Shaping an antibody against an antibiotic biosynthesis monooxygenase

The surface covered on this Actinomycetota antibiotic biosynthesis monooxygenase comprised a charged helix, the loop following it, a hydrophobic patch and a C-terminal strand. The binder was an antibody Fv. Nothing here was made or assayed: all structures and outcomes were computed.

Target sequence: MIIVAGHLTVAAHDRANYLDSCRDVVSRARSASGCIEYALGADLLEPDRINVLEMWTTRSALDDFRGDGPVDDLTARILAIDVREFECERS

Starting antibody: VH: QVQLVQSGAEVKKPGASVKVSCKASGYTKSLDYIHWVRQAPGQGLEWMGRINPQGTIIKYAPRLQDRVTMTRDTSTSTVYMELSSLRSEDTAVYYCAREAYLIFGYEGGLDYWGQGTTVTVSS VL: DVVMTQSPLSLPVTLGQPASISCKSSQSLLRSNGNTSLNWFQQRPGQSPRRLIYKASERASGVPDRFSGSGSGTDFTLKISRVEAEDVGVYYCMQYREDPYTFGQGTRLEIK

This is the structural model for those sequences.
């Protein structure tokens, strides 16, 4: 199992619009084979922060999902990434 | 833009160890795995392993796993590869190379390479 | 391990003529999403490898359009439509479908 967790930084005034633009990628992720969890959420306290949680059954499933997605302006609007990957056994 | 800068050439005797550094610089919006690949004189390329962005998940080529150690210092954006019990057949150019995992995309394989570090093992 | 086999190993070419390099894998490099996990690299004399192609057929940024990759499953081809003097070097295919990542033996391209 692969866990991807942390946060993205976007322009504070753009965060709401950015998250709205992410609806399709979240929907596709949650329908993808091997996706256990996929969540992007506005941080409660910091207006420029988006919290990230992904859980995938395998590295291959994660790689296949990312390889399928269009790399559009979503990546370009990110100002910073502090996201980490963890391998763990299913419990 | 992304640049991988490696430490200088090394000359070692058989049985010694060598530690090569690879420092990443430049802007990146990706989760960067760093791989090590070596090339013996006049020969092809051999994958040695990789280390994840946090330095906590390491995969070694089975042929080298007993002699290679990879570490990552995230505070300096530097990866280290140490090869122990050196033999003459370990004489090679050692490259670090990046595999970028974009948060919303993945091209796959190795996109940026360091300049290489020549390691010579001779008696 | 996936064995990658290149042919030819030596390729003398006349300037301005096409060149074609074959790479074969011992296993399919196709992923369930339809992508193919193959890179092509160019290594000019005295330099580090440079990525030319990813996903078997996608040209990397900054790579001239005279380079193209193709292939299906286990058989792959790198083509150079018109060889230029700066294309001299060794070309490698690499699979990244499974660990360990493995390379072909290399094809040395030289100008006649």
């Amino acid at each position: 199992m692969i866990i991807v967790a942390g946060h993205l930084t976007v322009a504070a005034h753009d965060r709401a619009n950015y998250l709205d633009s992410c609806r399709d990628v979240v929907s596709r992720a949650r329908s993808a084979s091997g996706c256990i969890e996929y969540a992007l959420g506005a941080d409660l306290l910091e207006p420029d922060r988006i919290n990230v949680l992904e859980m995938w059954t395998t590295r291959s499933a994660l790689d296949d999902f990312r390889g399928d997605g269009p790399v559009d302006d979503l990546t370009a609007r990110i100002l910073a990434i502090d996201v980490r990957e963890f391998e763990c056994e299913r419990s | 833009q992304v640049q991988l800068v490696q430490s200088g050439a090394e000359v070692k005797k058989p049985g010694a160890s060598v530690k090569v550094s690879c420092k990443a610089s430049g802007y990146t919006k990706s989760l960067d795995y760093i791989h090590w690949v070596r090339q013996a004189p006049g020969q092809g390329l051999e994958w040695m392993g990789r280390i994840n962005p946090q330095g906590t998940i390491i995969k070694y080529a089975p042929r080298l796993q007993d002699r290679v150690t990879m570490t990552r210092d995230t505070s300096t954006s530097t990866v280290y590869m140490e090869l122990s019990s050196l033999r003459s057949e370990d004489t090679a150019v050692y490259y670090c190379a990046r595999e970028a995992y974009l948060i919303f995309g993945y091209e796959g394989g190795l996109d940026y390479w360091g300049q290489g570090t020549t390691v010579t093992v001779s008696s | 391990d996936v064995v990658m086999t290149q042919s030819p190993l030596s390729l003398p070419v006349t300037l301005g003529q096409p060149a074609s390099i074959s790479c074969k894998s011992s296993q399919s490099l196709l992923r369930s999403n339809g992508n193919t996990s193959l890179n092509w690299f160019q290594q000019r004399p005295g330099q580090s490898p440079r990525r030319l192609i990813y996903k078997a057929s996608e040209r990397a940024s900054g790579v001239p359009d005279r380079f193209s990759g193709s292939g299906s499953g286990t058989d792959f081809t790198l083509k150079i439509s018109r060889v230029e003097a700066e294309d001299v070097g060794v070309y490698y295919c690499m699979q990244y479908r499974e660990d360990p990542y493995t390379f072909g033996q290399g094809t040395r391209l030289e100008i006649k």

Numbering ran sequentially along each chain. Each variant was built on and compared with the parent sequence, meaning the best design at that point.

The first variant was heavy-chain p.Tyr101Lys with light-chain p.Asn33His. Tyr101 had grazed target Asp63 and Arg66, while Asn33 had hydrogen-bonded to the target's Asp64 backbone and touched Asp68. The pair was predicted to bind far worse. No reliable complex emerged, leaving the cause open.

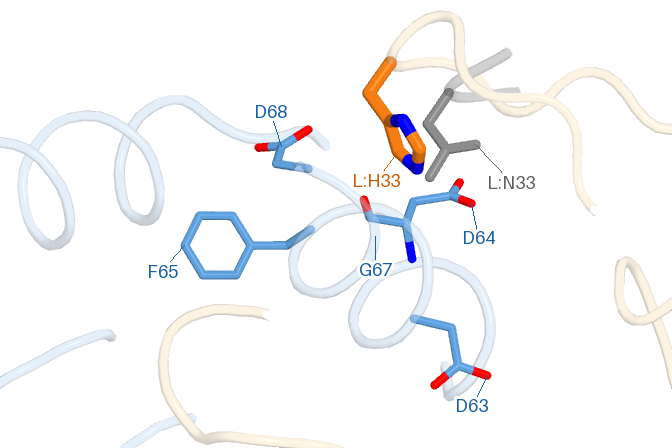
Light-chain p.Asn33His near target Asp64 and Asp68, with the old side chain gray, the new one orange and target residues blue. Here and below, any dashes link polar atoms that lie close in one sampled model; the discussion ignores those that don't recur across predictions.

In heavy-chain p.Gln54Asn/p.Gly105Tyr, the glutamine had touched target Arg84 and hydrogen-bonded to the Glu85 backbone, and the glycine had brushed target Arg66 and Val71. This variant outperformed the start in silico and became the parent sequence. Asn54 kept both contacts, Tyr105 rested against target Gly69, and heavy-chain Thr56 newly engaged target Glu85 and Phe86. A shorter amide may have fitted the strand better, or the ring may have added useful loop contact.

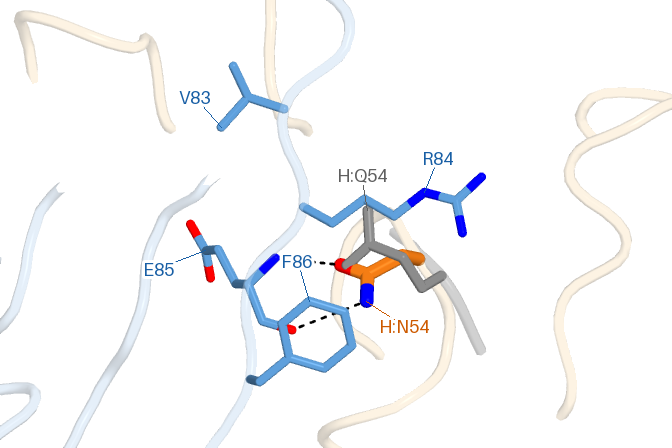
Heavy-chain p.Gln54Asn beside target Arg84, Glu85 and Phe86.

Heavy-chain p.Pro53Lys/p.Glu107Pro with light-chain p.Arg97Leu replaced residues that had no persistent target contact. Together they were predicted to strengthen binding and were carried into the parent sequence. The new residues made no lasting contact either. Elsewhere, heavy-chain Leu31 reached target Glu85 and light-chain Arg31 bonded to the target's Ser60 backbone, while other contacts disappeared. The contacts gave no clear explanation, though altered loop shape was possible.

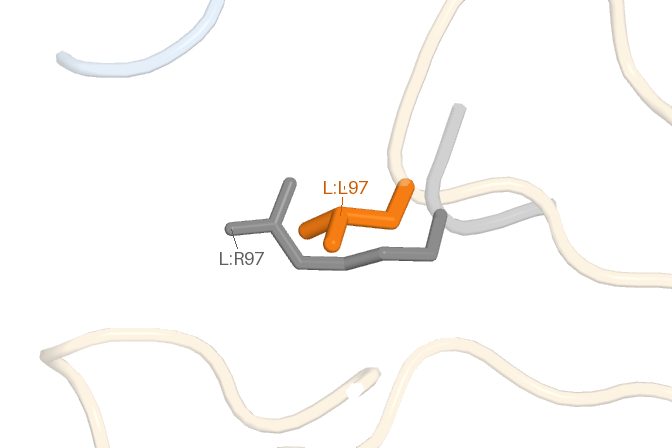
Light-chain p.Arg97Leu, with no target residue near enough to draw.

Next came heavy-chain p.Tyr33Glu/p.Asn54Lys/p.Tyr101Asp. Tyr33 had hydrogen-bonded to target Arg59, and Asn54 to the strand. Tyr101 by now lay against target Arg59, Leu62, Arg66 and Glu85 and bonded to Asp63. The changes were expected to hurt greatly, and the antibody could not be placed reliably. Small acids probably replaced the rings poorly, especially near target carboxylates.

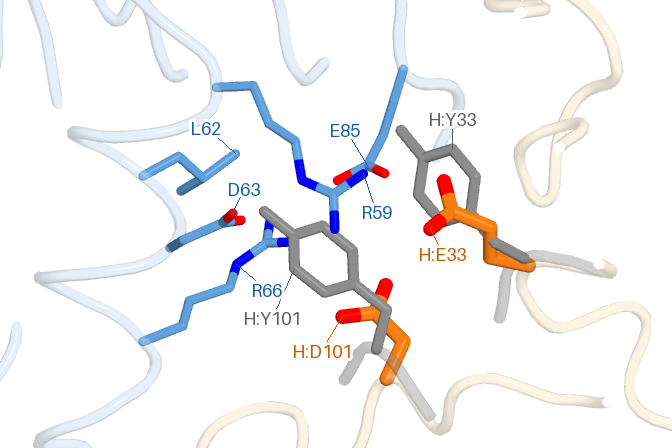
Heavy-chain p.Tyr33Glu/p.Tyr101Asp overlaid on the parent's pose, near target Arg59, Asp63 and Glu85.

Heavy-chain p.Ile57Tyr was combined with light-chain p.Arg31Asp/p.Asn33Ser. Ile57 had lain along target Glu85, Phe86 and Glu87, Arg31 had formed salt bridges with target Asp63 and Asp64, and Asn33 had met target Asp64 and Asp68. Binding was predicted to weaken sharply. The arrangement was uncertain, but reversing a charge beside two aspartates plausibly caused repulsion.

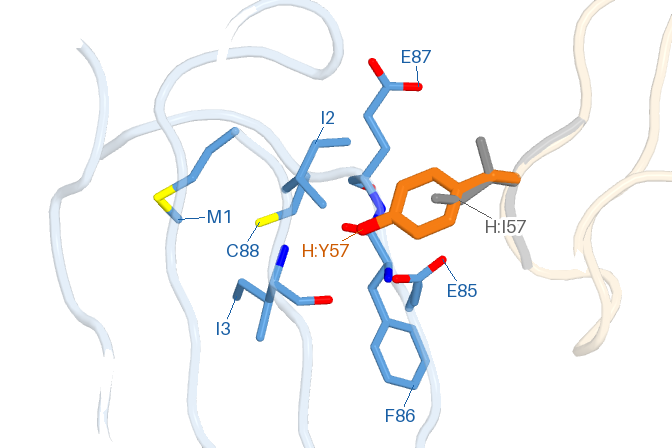
Heavy-chain p.Ile57Tyr overlaid on the parent's pose, beside target Glu85, Phe86 and Glu87.

Another variant joined heavy-chain p.Thr56Gly/p.Ile103Leu to light-chain p.Asn33Ser. Thr56 had contacted target Glu85 and Phe86, the Ile103 backbone target Arg66, and Asn33 target Asp64 and Asp68. It underperformed badly in silico. Leu103 kept its bond and reached target Leu8, and Gly56 bonded to the strand through its backbone. However, Gly56 lost target Phe86, Ser33 merely touched target Asp64, and heavy-chain Asn54 lost its strand bond. These losses may have outweighed the added packing.

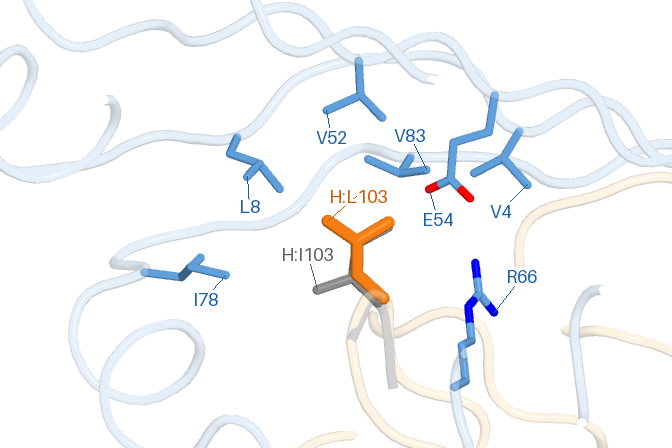
Heavy-chain p.Ile103Leu among target Leu8, Arg66 and Val83.

Heavy-chain p.Thr56Asn/p.Phe104Asp altered the same strand-binding threonine and a phenylalanine nestled against target Val25, Leu40 and Leu74. The variant was predicted to bind much worse and gave no dependable structure. Putting a carboxylate into a hydrophobic patch was a likely cost.

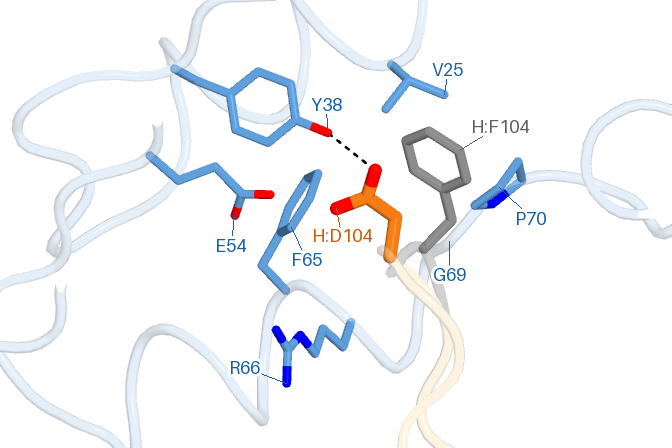
Heavy-chain p.Phe104Asp near target Val25, Tyr38 and Glu54.

With heavy-chain p.Asn54Thr/p.Tyr101Phe/p.Tyr105Phe, the original residues had respectively bonded to the target's Glu85 backbone, bonded to its Asp63 and touched its Val71. These conservative changes were expected to hurt severely. The new contacts were unresolved, but phenylalanine lacks the hydroxyl that probably linked Tyr101 to the helix.

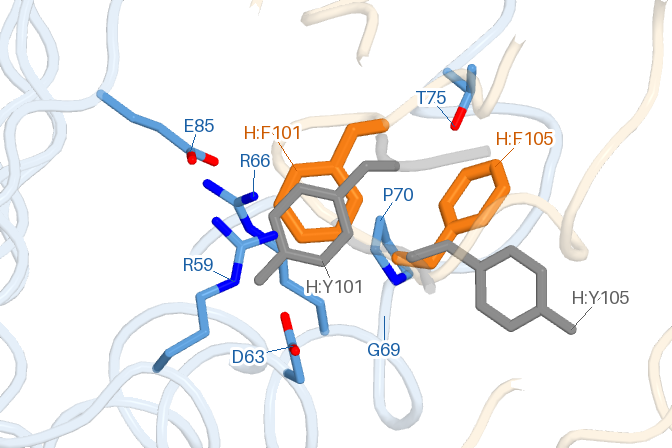
Heavy-chain p.Tyr101Phe/p.Tyr105Phe with target Asp63, Arg66, Gly69 and Pro70.

Heavy-chain p.Thr56Trp/p.Phe104Trp/p.Tyr106Glu followed. Thr56 had met the strand and Phe104 the hydrophobic patch, while Tyr106 had covered target Asp63 and Arg66, sharing a backbone hydrogen bond with the latter. The set was predicted to weaken binding greatly. Without a trustworthy model, crowding by the tryptophans and repulsion from target Asp63 remained conjectures.

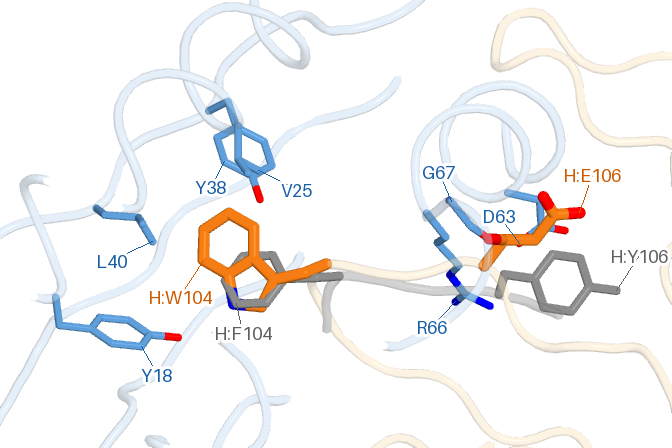
Heavy-chain p.Phe104Trp/p.Tyr106Glu with target Val25, Leu40, Asp63 and Arg66.

In heavy-chain p.Leu31Val/p.Asn54Tyr, the leucine had touched target Val83 and Glu85, and the asparagine target Arg84 and the Glu85 backbone. The pair underperformed by a wide margin in silico. Val31 reached only target Val83, while Tyr54 lay against target Val83 and Arg84 without the backbone bond. Heavy-chain Asn52 lost its strand bond too, suggesting that bulk could not replace polar pairing here.

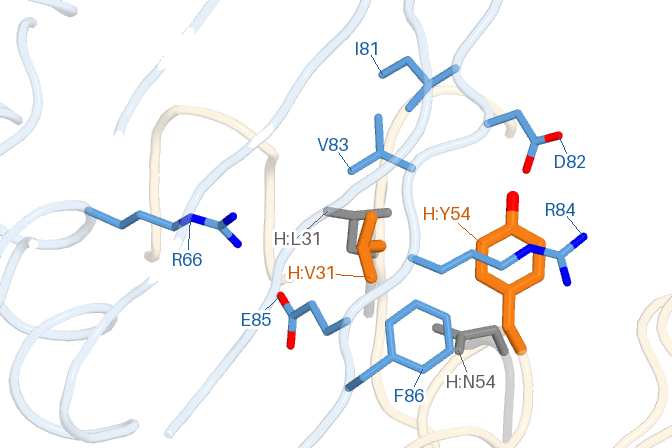
Heavy-chain p.Leu31Val/p.Asn54Tyr along target Val83, Arg84 and Glu85.

Heavy-chain p.Tyr101Lys/p.Tyr106Lys with light-chain p.Asn33Tyr replaced both rings contacting target Asp63 and Arg66, and the amide contacting target Asp64. This variant was predicted to bind far worse, and its placement was unclear. Lysines might have suited the helix's acids, but they sacrificed aromatic packing on a surface that also carried arginines.

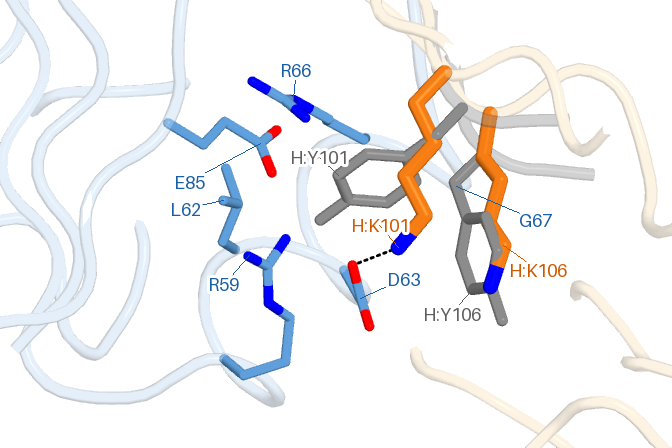
Heavy-chain p.Tyr101Lys/p.Tyr106Lys near target Arg59, Asp63 and Arg66.

Heavy-chain p.Glu99Tyr/p.Phe104Trp came with light-chain p.Ser32Asn. Glu99 had formed a salt bridge with target Arg59, Phe104 had occupied the hydrophobic patch, and Ser32 had hydrogen-bonded to target Asp64. The combination was expected to hurt substantially. Asn32 kept its bond, and Trp104 spread across target residues including Leu8, Tyr18, Val25 and Ile78, but Tyr99 made no stable contact. The lost salt bridge, or a loop shifted by the larger ring, may have outweighed the broader packing.

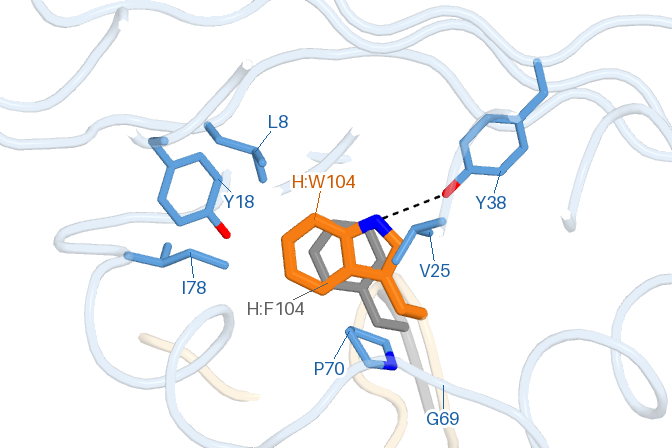
Heavy-chain p.Phe104Trp among target Leu8, Tyr18, Val25 and Ile78.

Heavy-chain p.Asn52Ser was paired with light-chain p.Arg31Gly. Asn52 had bonded to the target's Glu85 backbone, and Arg31 to target Ser60, Asp63 and Asp64. Binding was predicted to weaken markedly, with no credible complex. Like aspartate earlier, glycine could not supply the arginine's salt bridges, a plausible shared cause.

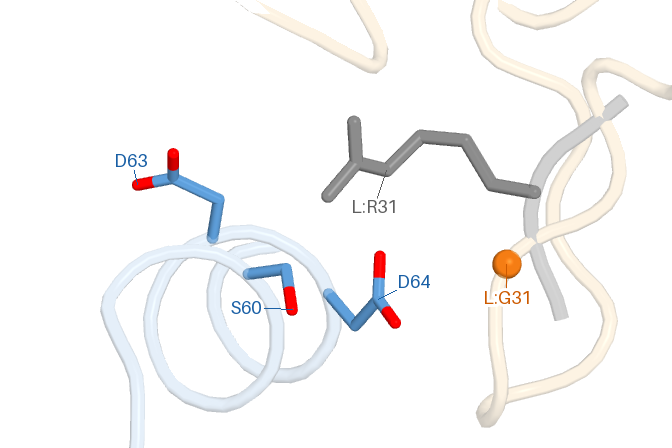
Light-chain p.Arg31Gly beside target Ser60, Asp63 and Asp64.

In heavy-chain p.Lys29Ile/p.Tyr33Lys/p.Tyr101Asn, the lysine had bonded to the target's Ile78 backbone, and both tyrosines had contacted the helix. The variant strongly underperformed in silico. Ile29 touched target Thr75 and Ile78 without that bond, and Asn101 only bonded to target Arg66. Lys33 paired with target Glu85 but approached target Arg59, which lost its bridge to heavy-chain Glu99. Repulsion and lost packing probably both contributed.

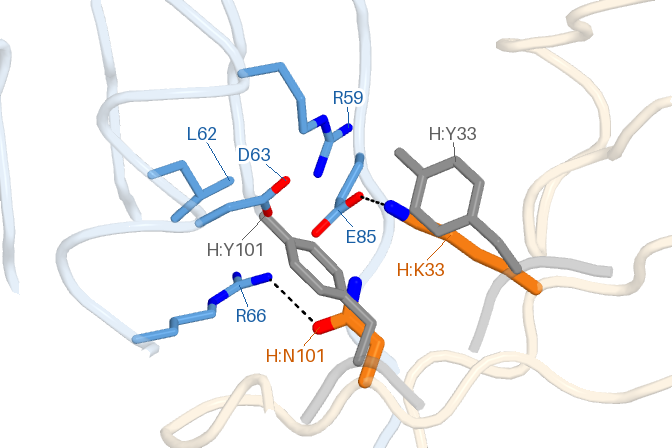
Heavy-chain p.Tyr33Lys/p.Tyr101Asn near target Arg59, Arg66 and Glu85.

Heavy-chain p.Ile57His/p.Tyr105Trp changed residues resting on the strand and on target Val71, respectively. It was predicted to bind much worse. The modelled geometry was too uncertain to explain why.

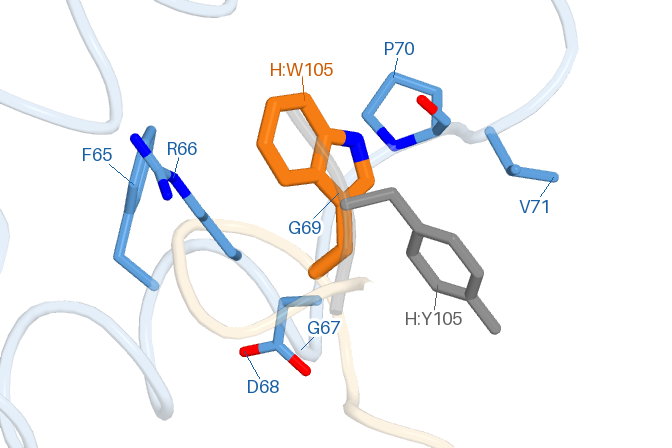
Heavy-chain p.Tyr105Trp overlaid on the parent's pose, near target Gly69, Pro70 and Val71.

The best design overall carried heavy-chain p.Pro53Lys/p.Gln54Asn/p.Gly105Tyr/p.Glu107Pro and light-chain p.Arg97Leu. It was predicted to bind far better than the start, with a confidently modelled interface.

Final antibody: VH: QVQLVQSGAEVKKPGASVKVSCKASGYTKSLDYIHWVRQAPGQGLEWMGRINKNGTIIKYAPRLQDRVTMTRDTSTSTVYMELSSLRSEDTAVYYCAREAYLIFYYPGGLDYWGQGTTVTVSS VL: DVVMTQSPLSLPVTLGQPASISCKSSQSLLRSNGNTSLNWFQQRPGQSPRRLIYKASERASGVPDRFSGSGSGTDFTLKISRVEAEDVGVYYCMQYLEDPYTFGQGTRLEIK

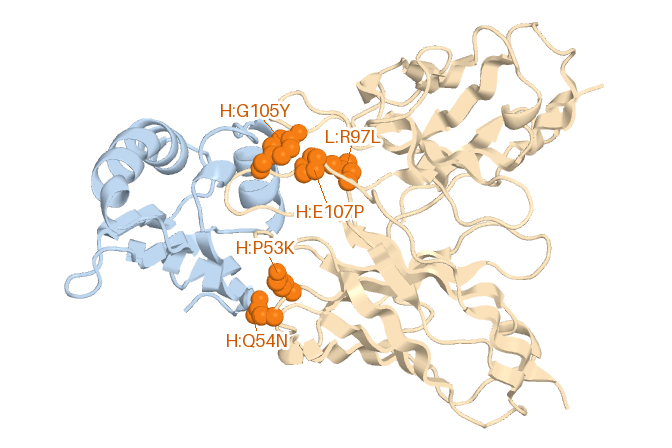
The whole final complex, with the target pale blue, the antibody pale orange and side chains differing from the start as orange spheres.

The predictions favored a different chemistry for each part of the site, although no change was tested alone. Along the strand, they favored small hydrogen-bonding side chains at heavy-chain Asn52, Asn54 and Thr56, flanked by aliphatic Leu31 and Ile57. The hydrophobic patch and loop suited the rings of heavy-chain Phe104 and Tyr105. The helix suited heavy-chain Tyr33, Tyr101 and Tyr106, polar light-chain Ser32 and Asn33, and matched charges: heavy-chain Glu99 against target Arg59, and light-chain Arg31 against target Asp63 and Asp64. Changes outside the contact surface were also expected to help. The predictions disfavored variants that exchanged interface rings for charges, broke those salt bridges or traded strand hydrogen bonds for bulk.